# Replacements in a minibinder against a hydrogenase maturation protease

The target is a hydrogenase maturation protease from Actinomycetota, or possibly one domain of it. Its binding site is a largely hydrophobic helical surface, bordered by loops and acidic side chains.

Target sequence: MANALIICIGNVARGDDGVAHAVGSRLSATTMDGVVVLSAVDLDVAMAFDVAHADLFVVVDAQRRTEPPVVIEPIPIGSSGRATGHGMDAPTLLALASSLYDRAPSRALIVSVAAPVMGHGVGLSPVAEAACEEATSVVIDVIAAEPHA

Starting minibinder, 94 residues: VKLIDIVKELKKKLIEELGIKEDQIKKIFGEEGFKKLVENTELDKKQAEKLKEKLQILKEVYGELFKFSEDQEKTNIKLLEAIKKLIRDFIKNQ

A model of the two together, with the target as the first chain:
């Protein structure tokens, strides 16, 4: 059973919007038993199976800001889905996973990472690079705190 | 209630409502393990209704994503794979 599912959301071709994928790359290089790291542009309902079967679910996402470098928040439970055309958000995916598979992770978190410069092109600003390093450390600590993770 | 009949009705809805090509459905649902599961499973009435409700939810969610999809074929494959996962998980947990 996968103990932790980390989904890193962003577009690497849009400057700092690639910061979560950079976090994902660092996490994958760290070799942690029972940890699955996925990188994607958007959350997808196909991920609902994996979400339902994880003990710890973490979404790593970029936020357009200079500070703070990292914010951790619980994913809201029971939130109604967004009726917009902007893709699936984490609360909706979590609720869907519960509805489809009758199970949910015991912990579900959003880790947002400072990403002030979201332009065309691959590459992270110095602010996003520093935030990436801190976010990687934070996610590792969260995983390490998980019982039998 | 035979799972093959539930899947047959679902295929019809996928083609008619979402425009998914029959060849694509045959490719993905034709996987031997899934095909055997579908052919050999029977559900009681309550279980069949619960599965139909879950399949309807999944179809509706993908129907909304379909309206905004830049790659319709990729979205169709994702839905078909998600249906297989849902059915397998449902049957496993009965």
């Amino acid at each position: 059973m996968a103990n932790a599912l980390i989904i890193c959301i962003g577009n690497v071709a849009r400057g700092d919007d690639g910061v979560a994928h950079a976090v994902g790359s660092r996490l994958s290089a760290t070799t942690m038993d029972g940890v699955v790291v996925l990188s994607a542009v958007d959350l997808d309902v196909a991920m609902a199976f994996d979400v339902a079967h994880a003990d710890l679910f973490v979404v790593v996402d970029a936020q357009r800001r200079t500070e703070p470098p990292v914010v951790i928040e619980p994913i809201p439970i029971g939130s109604s889905g967004r009726a917009t055309g902007h893709g699936m958000d984490a609360p909706t995916l979590l609720a869907l996973a519960s509805s489809l598979y009758d199970r949910a992770p015991s912990r579900a978190l959003i880790v947002s990472v400072a990403a002030p410069v979201m332009g065309h092109g691959v590459g992270l600003s110095p602010v996003a690079e520093a935030a990436c390093e801190e976010a990687t450390s934070v996610v590792i600590d969260v995983i390490a705190a998980e019982p039998h993770a | 209630v035979k799972l093959i009949d539930i899947v047959k009705e679902l295929k019809k809805k996928l083609i008619e409502e979402l425009g998914i090509k029959e060849d694509q459905i045959k490719k993905i649902f034709g996987e031997e393990g899934f095909k055997k599961l579908v052919e050999n499973t029977e559900l009681d009435k309550k279980q069949a209704e619960k599965l139909k409700e879950k399949l309807q939810i999944l179809k509706e969610v993908y129907g909304e994503l379909f309206k905004f999809s830049e790659d319709q074929e990729k979205t169709n494959i994702k839905l078909l794979e998600a249906i297989k996962k849902l059915i397998r998980d449902f049957i496993k947990n009965q």

The target's helices present V45, A46, F49, D50, H53, L96, S99, L100 and Y101, and its loops add D44, G87, M88 and D102. The binder faces this site with helices 4 and 5.

All structures here are computed, and every effect on binding is a judgment drawn from a prediction model's rating of the interface, not a measurement. Each mutant is built on and compared with the best design so far, called the reference.

## Mutant 1: K54E/L58M

What happens when binder helix 4 takes glutamate for K54 and methionine for L58?

Result: The calculation strongly disfavors the pair. In the reference, K54 forms a salt bridge with target D102 and hydrogen bonds to the backbone of S99 and L100, while both K54 and L58 rest against target L100. The mutant cannot be placed reliably. Glutamate would probably repel D102 and cannot donate those hydrogen bonds, although L58M may share the blame.

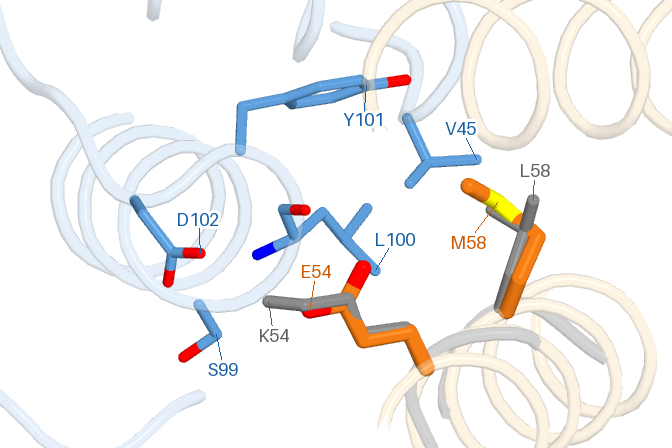
K54E/L58M laid onto the reference pose near target S99, L100 and D102, with old side chains gray, new ones orange and target residues blue. Only one of the repeated predictions is pictured each time, with dashes for its possible hydrogen bonds; some don't hold up in repeat predictions, and the text doesn't count them.

## Mutant 2: F68L

Does it matter if aromatic F68, on binder helix 4, becomes leucine?

Result: The ranking is about the same, and F68 stays. Phenylalanine lies against target G85, which the smaller leucine only grazes. This loop contact appears to contribute little.

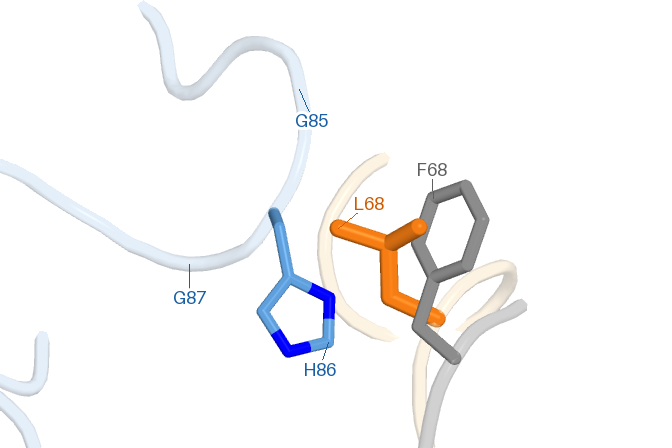
F68L beside target G85, H86 and G87.

## Mutant 3: E81I

How does the design fare with isoleucine in place of E81 on binder helix 5?

Result: It comes out far ahead in the prediction and becomes the reference. Glutamate has no consistent partner on the target, whereas isoleucine packs against target A46. The backbone of binder L86 also gains a hydrogen bond to target Y101. A branched hydrocarbon plausibly suits alanine's methyl group, and removing a negative charge may also help at a site containing D44 and D50.

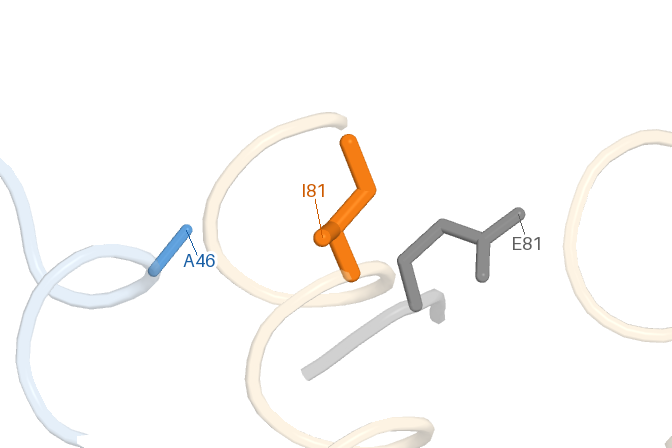
E81I next to target A46.

## Mutant 4: K54R

Arginine keeps lysine's positive charge. What does it do at binder position 54?

Result: The mutant ranks far lower, so lysine remains. Arginine preserves the salt bridge to target D102, along with the packing and backbone hydrogen bond at L100, but loses the bond to the S99 backbone. Lysine's compact ammonium group may fit the carbonyls at this helix end better than a broad, flat guanidinium, though the visible change is small for so large a penalty.

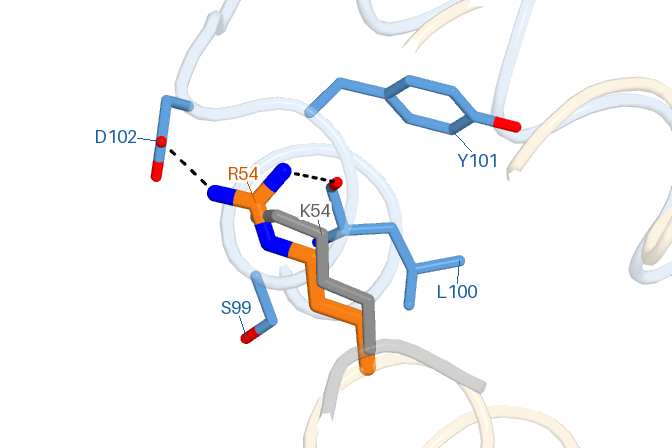
K54R with target S99, L100, Y101 and D102.

## Mutant 5: A82W

What follows when A82, on binder helix 5, grows into tryptophan?

Result: This design is far inferior by the score and is dropped. Alanine sits against target V45 and A46, and with tryptophan the model finds no dependable arrangement of the complex. The likely reason is that a space suited to a methyl group cannot hold an indole ring.

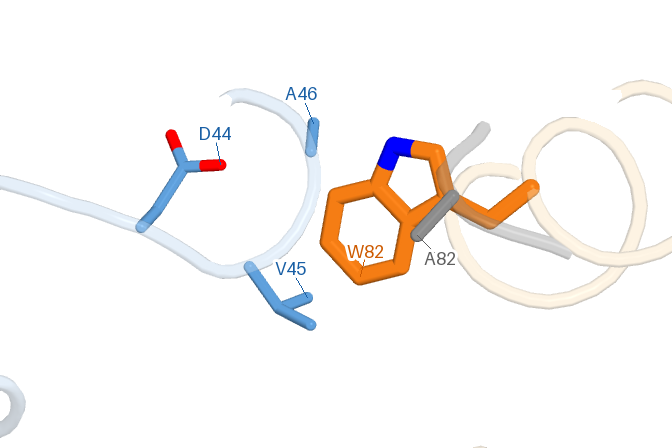
A82W near target D44, V45 and A46.

## Mutant 6: L86W

Binder L86, a turn farther along helix 5, is already sizable and hydrophobic. How does tryptophan compare?

Result: Tryptophan comes out far behind, and leucine is kept. L86 nestles against target L100 and Y101, with its backbone hydrogen bonded to Y101. The mutant's placement is uncertain, so its contacts cannot be read, but a rigid double ring probably crowds these large neighbors.

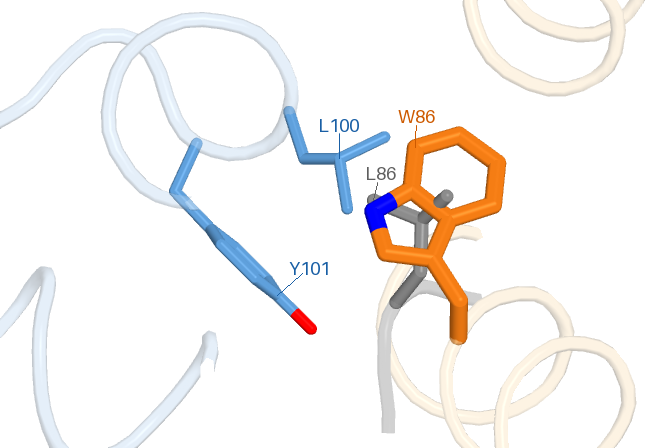
L86W alongside target L100 and Y101.

## Mutant 7: K54W/I57N

What is the effect of making K54 aromatic and I57 polar on binder helix 4?

Result: The combination is heavily disfavored, leaving the reference unchanged. There, I57 covers target S99 and L100, beside the polar bonds made by K54. No trustworthy complex emerges for the mutant. Tryptophan cannot supply a salt bridge to target D102, and asparagine is a poor partner for leucine, so either replacement could be responsible.

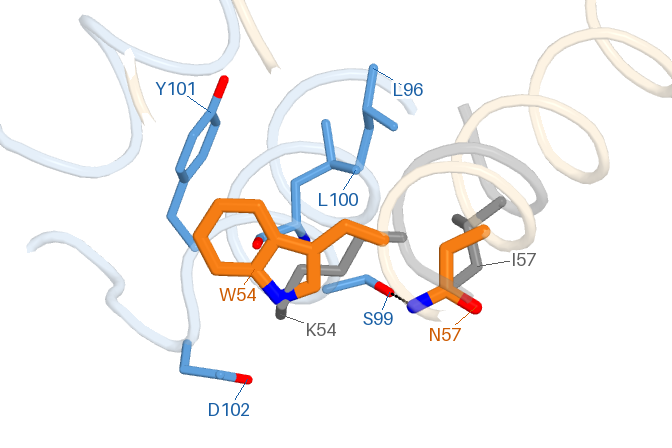
K54W/I57N with target L96, S99, L100 and D102.

## Mutant 8: K54I/K85I

Suppose binder K54 on helix 4 and K85 on helix 5 both become isoleucine. Where does the design rank?

Result: It ranks far lower, and both lysines stay. In the reference, K85 pairs with target D50, lies along F49 and hydrogen bonds to the A46 backbone, much as K54 engages target D102, L100 and S99. The model cannot settle on a binding geometry for the mutant. Isoleucine offers hydrocarbon without a charged tip, which probably explains the drop, but the cost at each position is not separated.

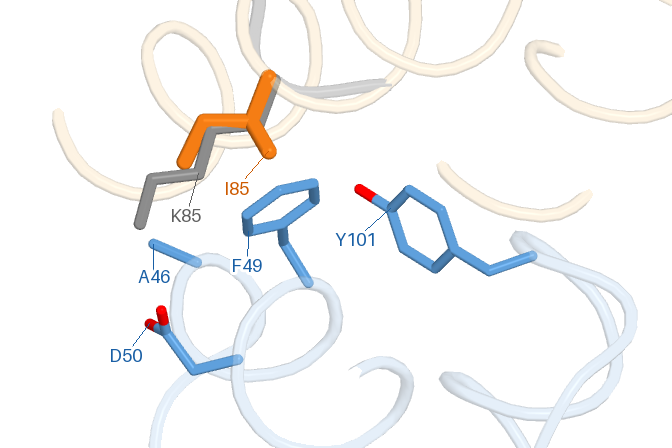
K85I laid onto the reference pose near target A46, F49 and D50.

## Mutant 9: F29L/K78A

How does the binder respond to leucine for F29 in helix 2 and alanine for K78 in helix 5?

Result: The pair is favored by the calculation and joins E81I in the new reference. K78 contacts target D44 and A46 and forms a salt bridge with D44, while alanine keeps only the packing on D44. Position 29 has no lasting target contact before or after. That salt bridge is thus dispensable in this combination. The contacts do not explain the gain, which could come from either replacement or both.

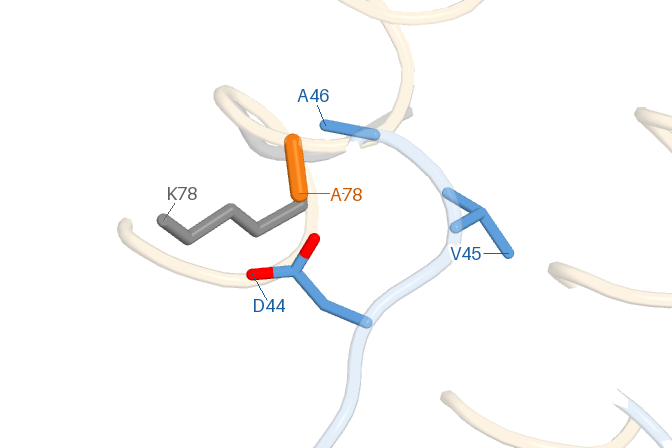
K78A beside target D44, V45 and A46.

## Mutant 10: K85R

What does exchanging lysine for arginine do at position 85 of binder helix 5?

Result: The prediction is about level, so K85 is retained. Arginine reproduces the salt bridge with target D50, the packing on F49 and the hydrogen bond to the A46 backbone. Binder A82 also picks up contact with target A46, without evident benefit. Either long, positive side chain seems to serve here, in contrast to position 54.

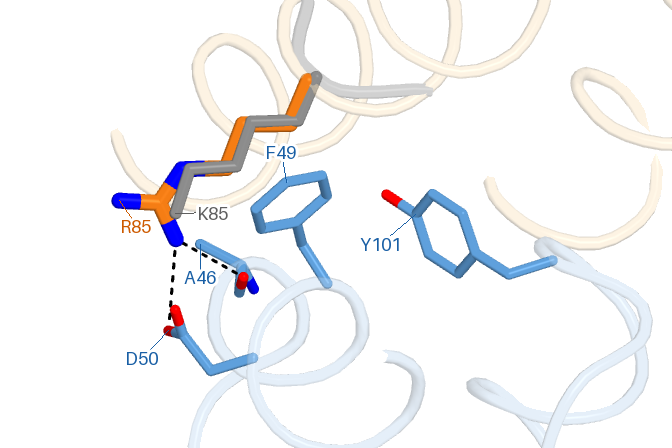
K85R with target A46, F49 and D50.

## Mutant 11: I57Y/D89R

What if binder I57 on helix 4 becomes tyrosine while D89 on helix 5 becomes arginine?

Result: The mutant comes out behind and is set aside. Tyrosine keeps isoleucine's contact with target S99 but trades L100 for L96, which binder L58 now touches too. Like aspartate, arginine meets target F49 and Y101 and hydrogen bonds to H53, and it adds packing on H53. Added contacts evidently need not improve a design. Reduced cover of L100 or the charge reversal might be the cost, but neither is tested alone.

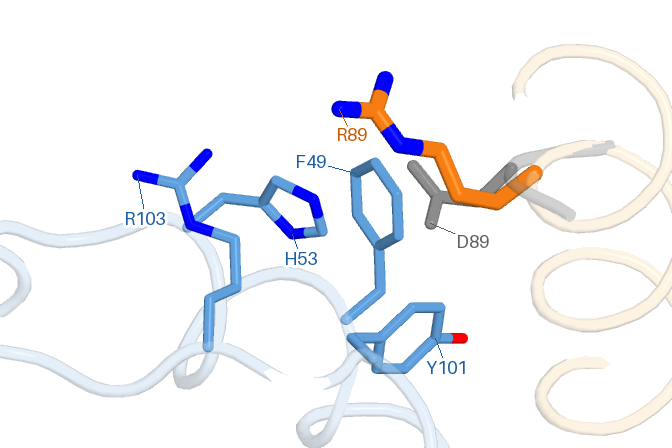
D89R near target F49, H53, Y101 and R103.

## Mutant 12: L65V

How does shortening L65 to valine, on binder helix 4, affect the ranking?

Result: It makes no clear difference, and the reference stands. Leucine reaches target G87 and M88, while valine reaches only M88. The contact with G87 therefore looks expendable.

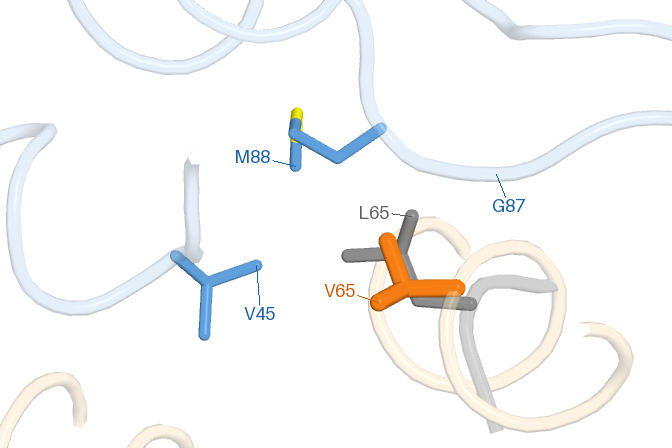
L65V with target V45, G87 and M88.

## Mutant 13: L86M

Methionine is close to leucine in size but unbranched. How does it do at binder position 86?

Result: It is inferior by the score, so L86 stays. Packing on target L100 and Y101 persists, as does the backbone hydrogen bond to Y101. Elsewhere, binder L58 loses target V45, binder E64 gains a salt bridge with target R82, and binder F68 settles against target G85. Together with L86W, this suggests that leucine's particular shape matters, although the local contacts do not show why.

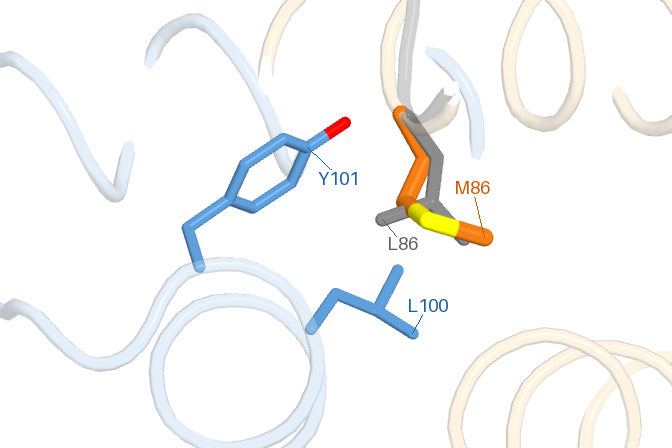
L86M against target L100 and Y101.

## Mutant 14: F66K/F68K

What comes of turning F66 and F68, both on binder helix 4, into lysines?

Result: The calculation disfavors this by a wide margin, and neither lysine is adopted. Position 66 has no stable target contact in either design, and position 68 merely goes from brushing target A83 to brushing G87. Such marginal contacts do not account for the loss. One possibility is that the phenylalanines, or just one of them, support the binder's own fold.

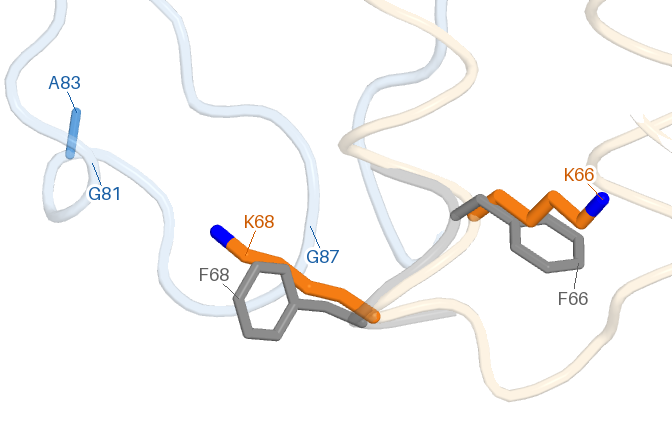
F66K/F68K with target G81, A83 and G87.

## Mutant 15: L65Y

Where does the design land with a larger, hydroxyl-bearing tyrosine at binder position 65?

Result: It roughly ties with the reference, which keeps leucine. Tyrosine retains the contacts with target G87 and M88, adds packing on D44 and hydrogen bonds to the L43 backbone. The cost of removing water from polar groups may offset these additions. With valine also tolerated, this position appears permissive.

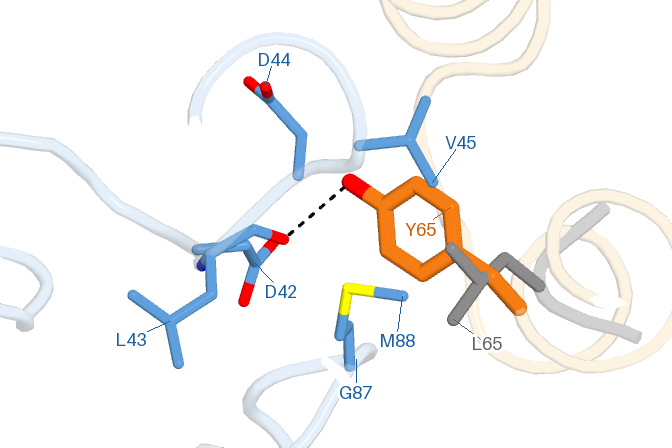
L65Y among target L43, D44, G87 and M88.

## Mutant 16: K54R

How does K54R fare now that the binder also carries F29L/K78A?

Result: Arginine ranks lower and is not kept. As before, it holds on to target L100 and D102 but lacks lysine's hydrogen bond to the S99 backbone. The penalty is less severe here, yet its recurrence supports the inference that geometry matters at this position as well as charge.

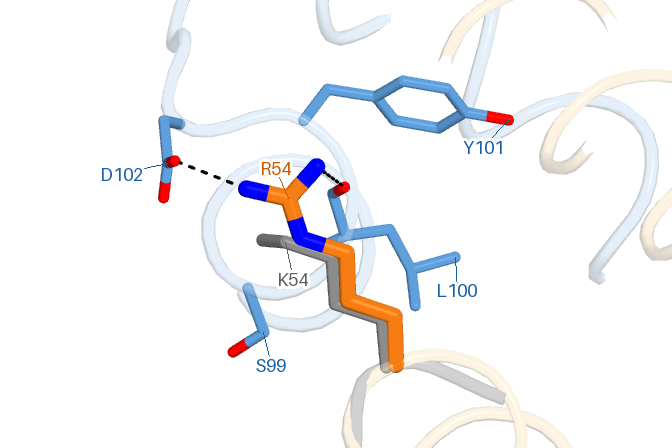
K54R beside target S99, L100 and D102.

## Mutant 17: L79V/I81L

What do two conservative replacements on binder helix 5, valine for L79 and leucine for I81, produce?

Result: The pair falls behind in the prediction and is discarded. Position 79 only skims target V45 either way. I81 sits against target A46, which leucine hardly reaches, and binder I57 loses contact with target S99. Looser packing at A46 is a reasonable explanation, though L79V may contribute.

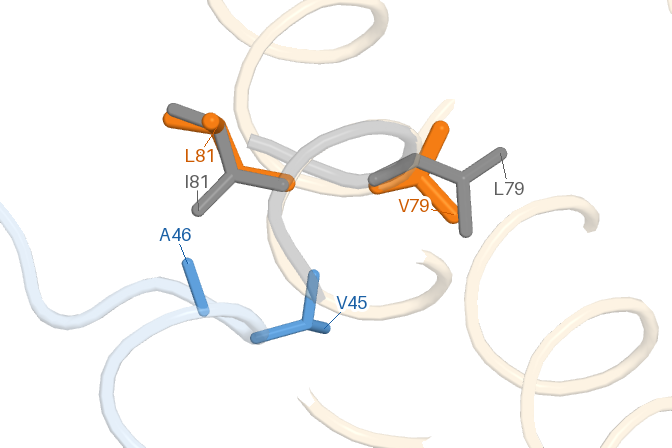
L79V/I81L near target V45 and A46.

## The resulting design

The best design is mutant 9, which carries F29L/K78A/E81I relative to the start. It ranks far higher than the starting binder, and its interface is predicted with confidence.

Final sequence: VKLIDIVKELKKKLIEELGIKEDQIKKILGEEGFKKLVENTELDKKQAEKLKEKLQILKEVYGELFKFSEDQEKTNIALLIAIKKLIRDFIKNQ

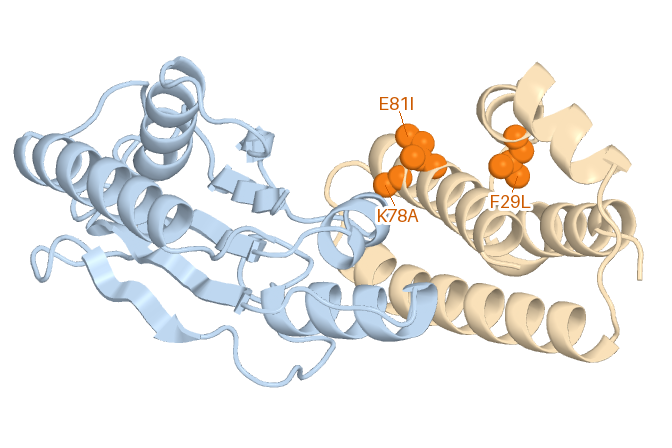
The whole final complex, with the target pale blue, the binder pale orange and the side chains of F29L/K78A/E81I as orange spheres.

## What this target wants from a binder

The predictions favor closely fitted aliphatic side chains over the target's hydrophobic surface. Binder I57, L58 and V61 together cover target L96 and L100, and binder L86 meets target L100 and Y101. Binder A82 lies against target V45, and isoleucine at binder position 81, the largest improvement seen, covers target A46.

Around this surface, the favored design pairs binder K50 and K54 with target D102, and binder D89 with target H53. Position 54 does best with lysine, which also reaches the target backbone at S99 and L100. Position 85 accepts lysine or arginine opposite target D50. There is more freedom toward the other loops: binder position 65 takes leucine, valine or tyrosine, 68 takes phenylalanine or leucine, and 78 can be alanine, at least alongside F29L.

The calculations argue against replacing binder K54, keeping glutamate at 81, placing tryptophan at 82 or 86, or using methionine at 86. They also disfavor the pairs I57Y/D89R, L79V/I81L and F66K/F68K, the last even though it scarcely meets the target.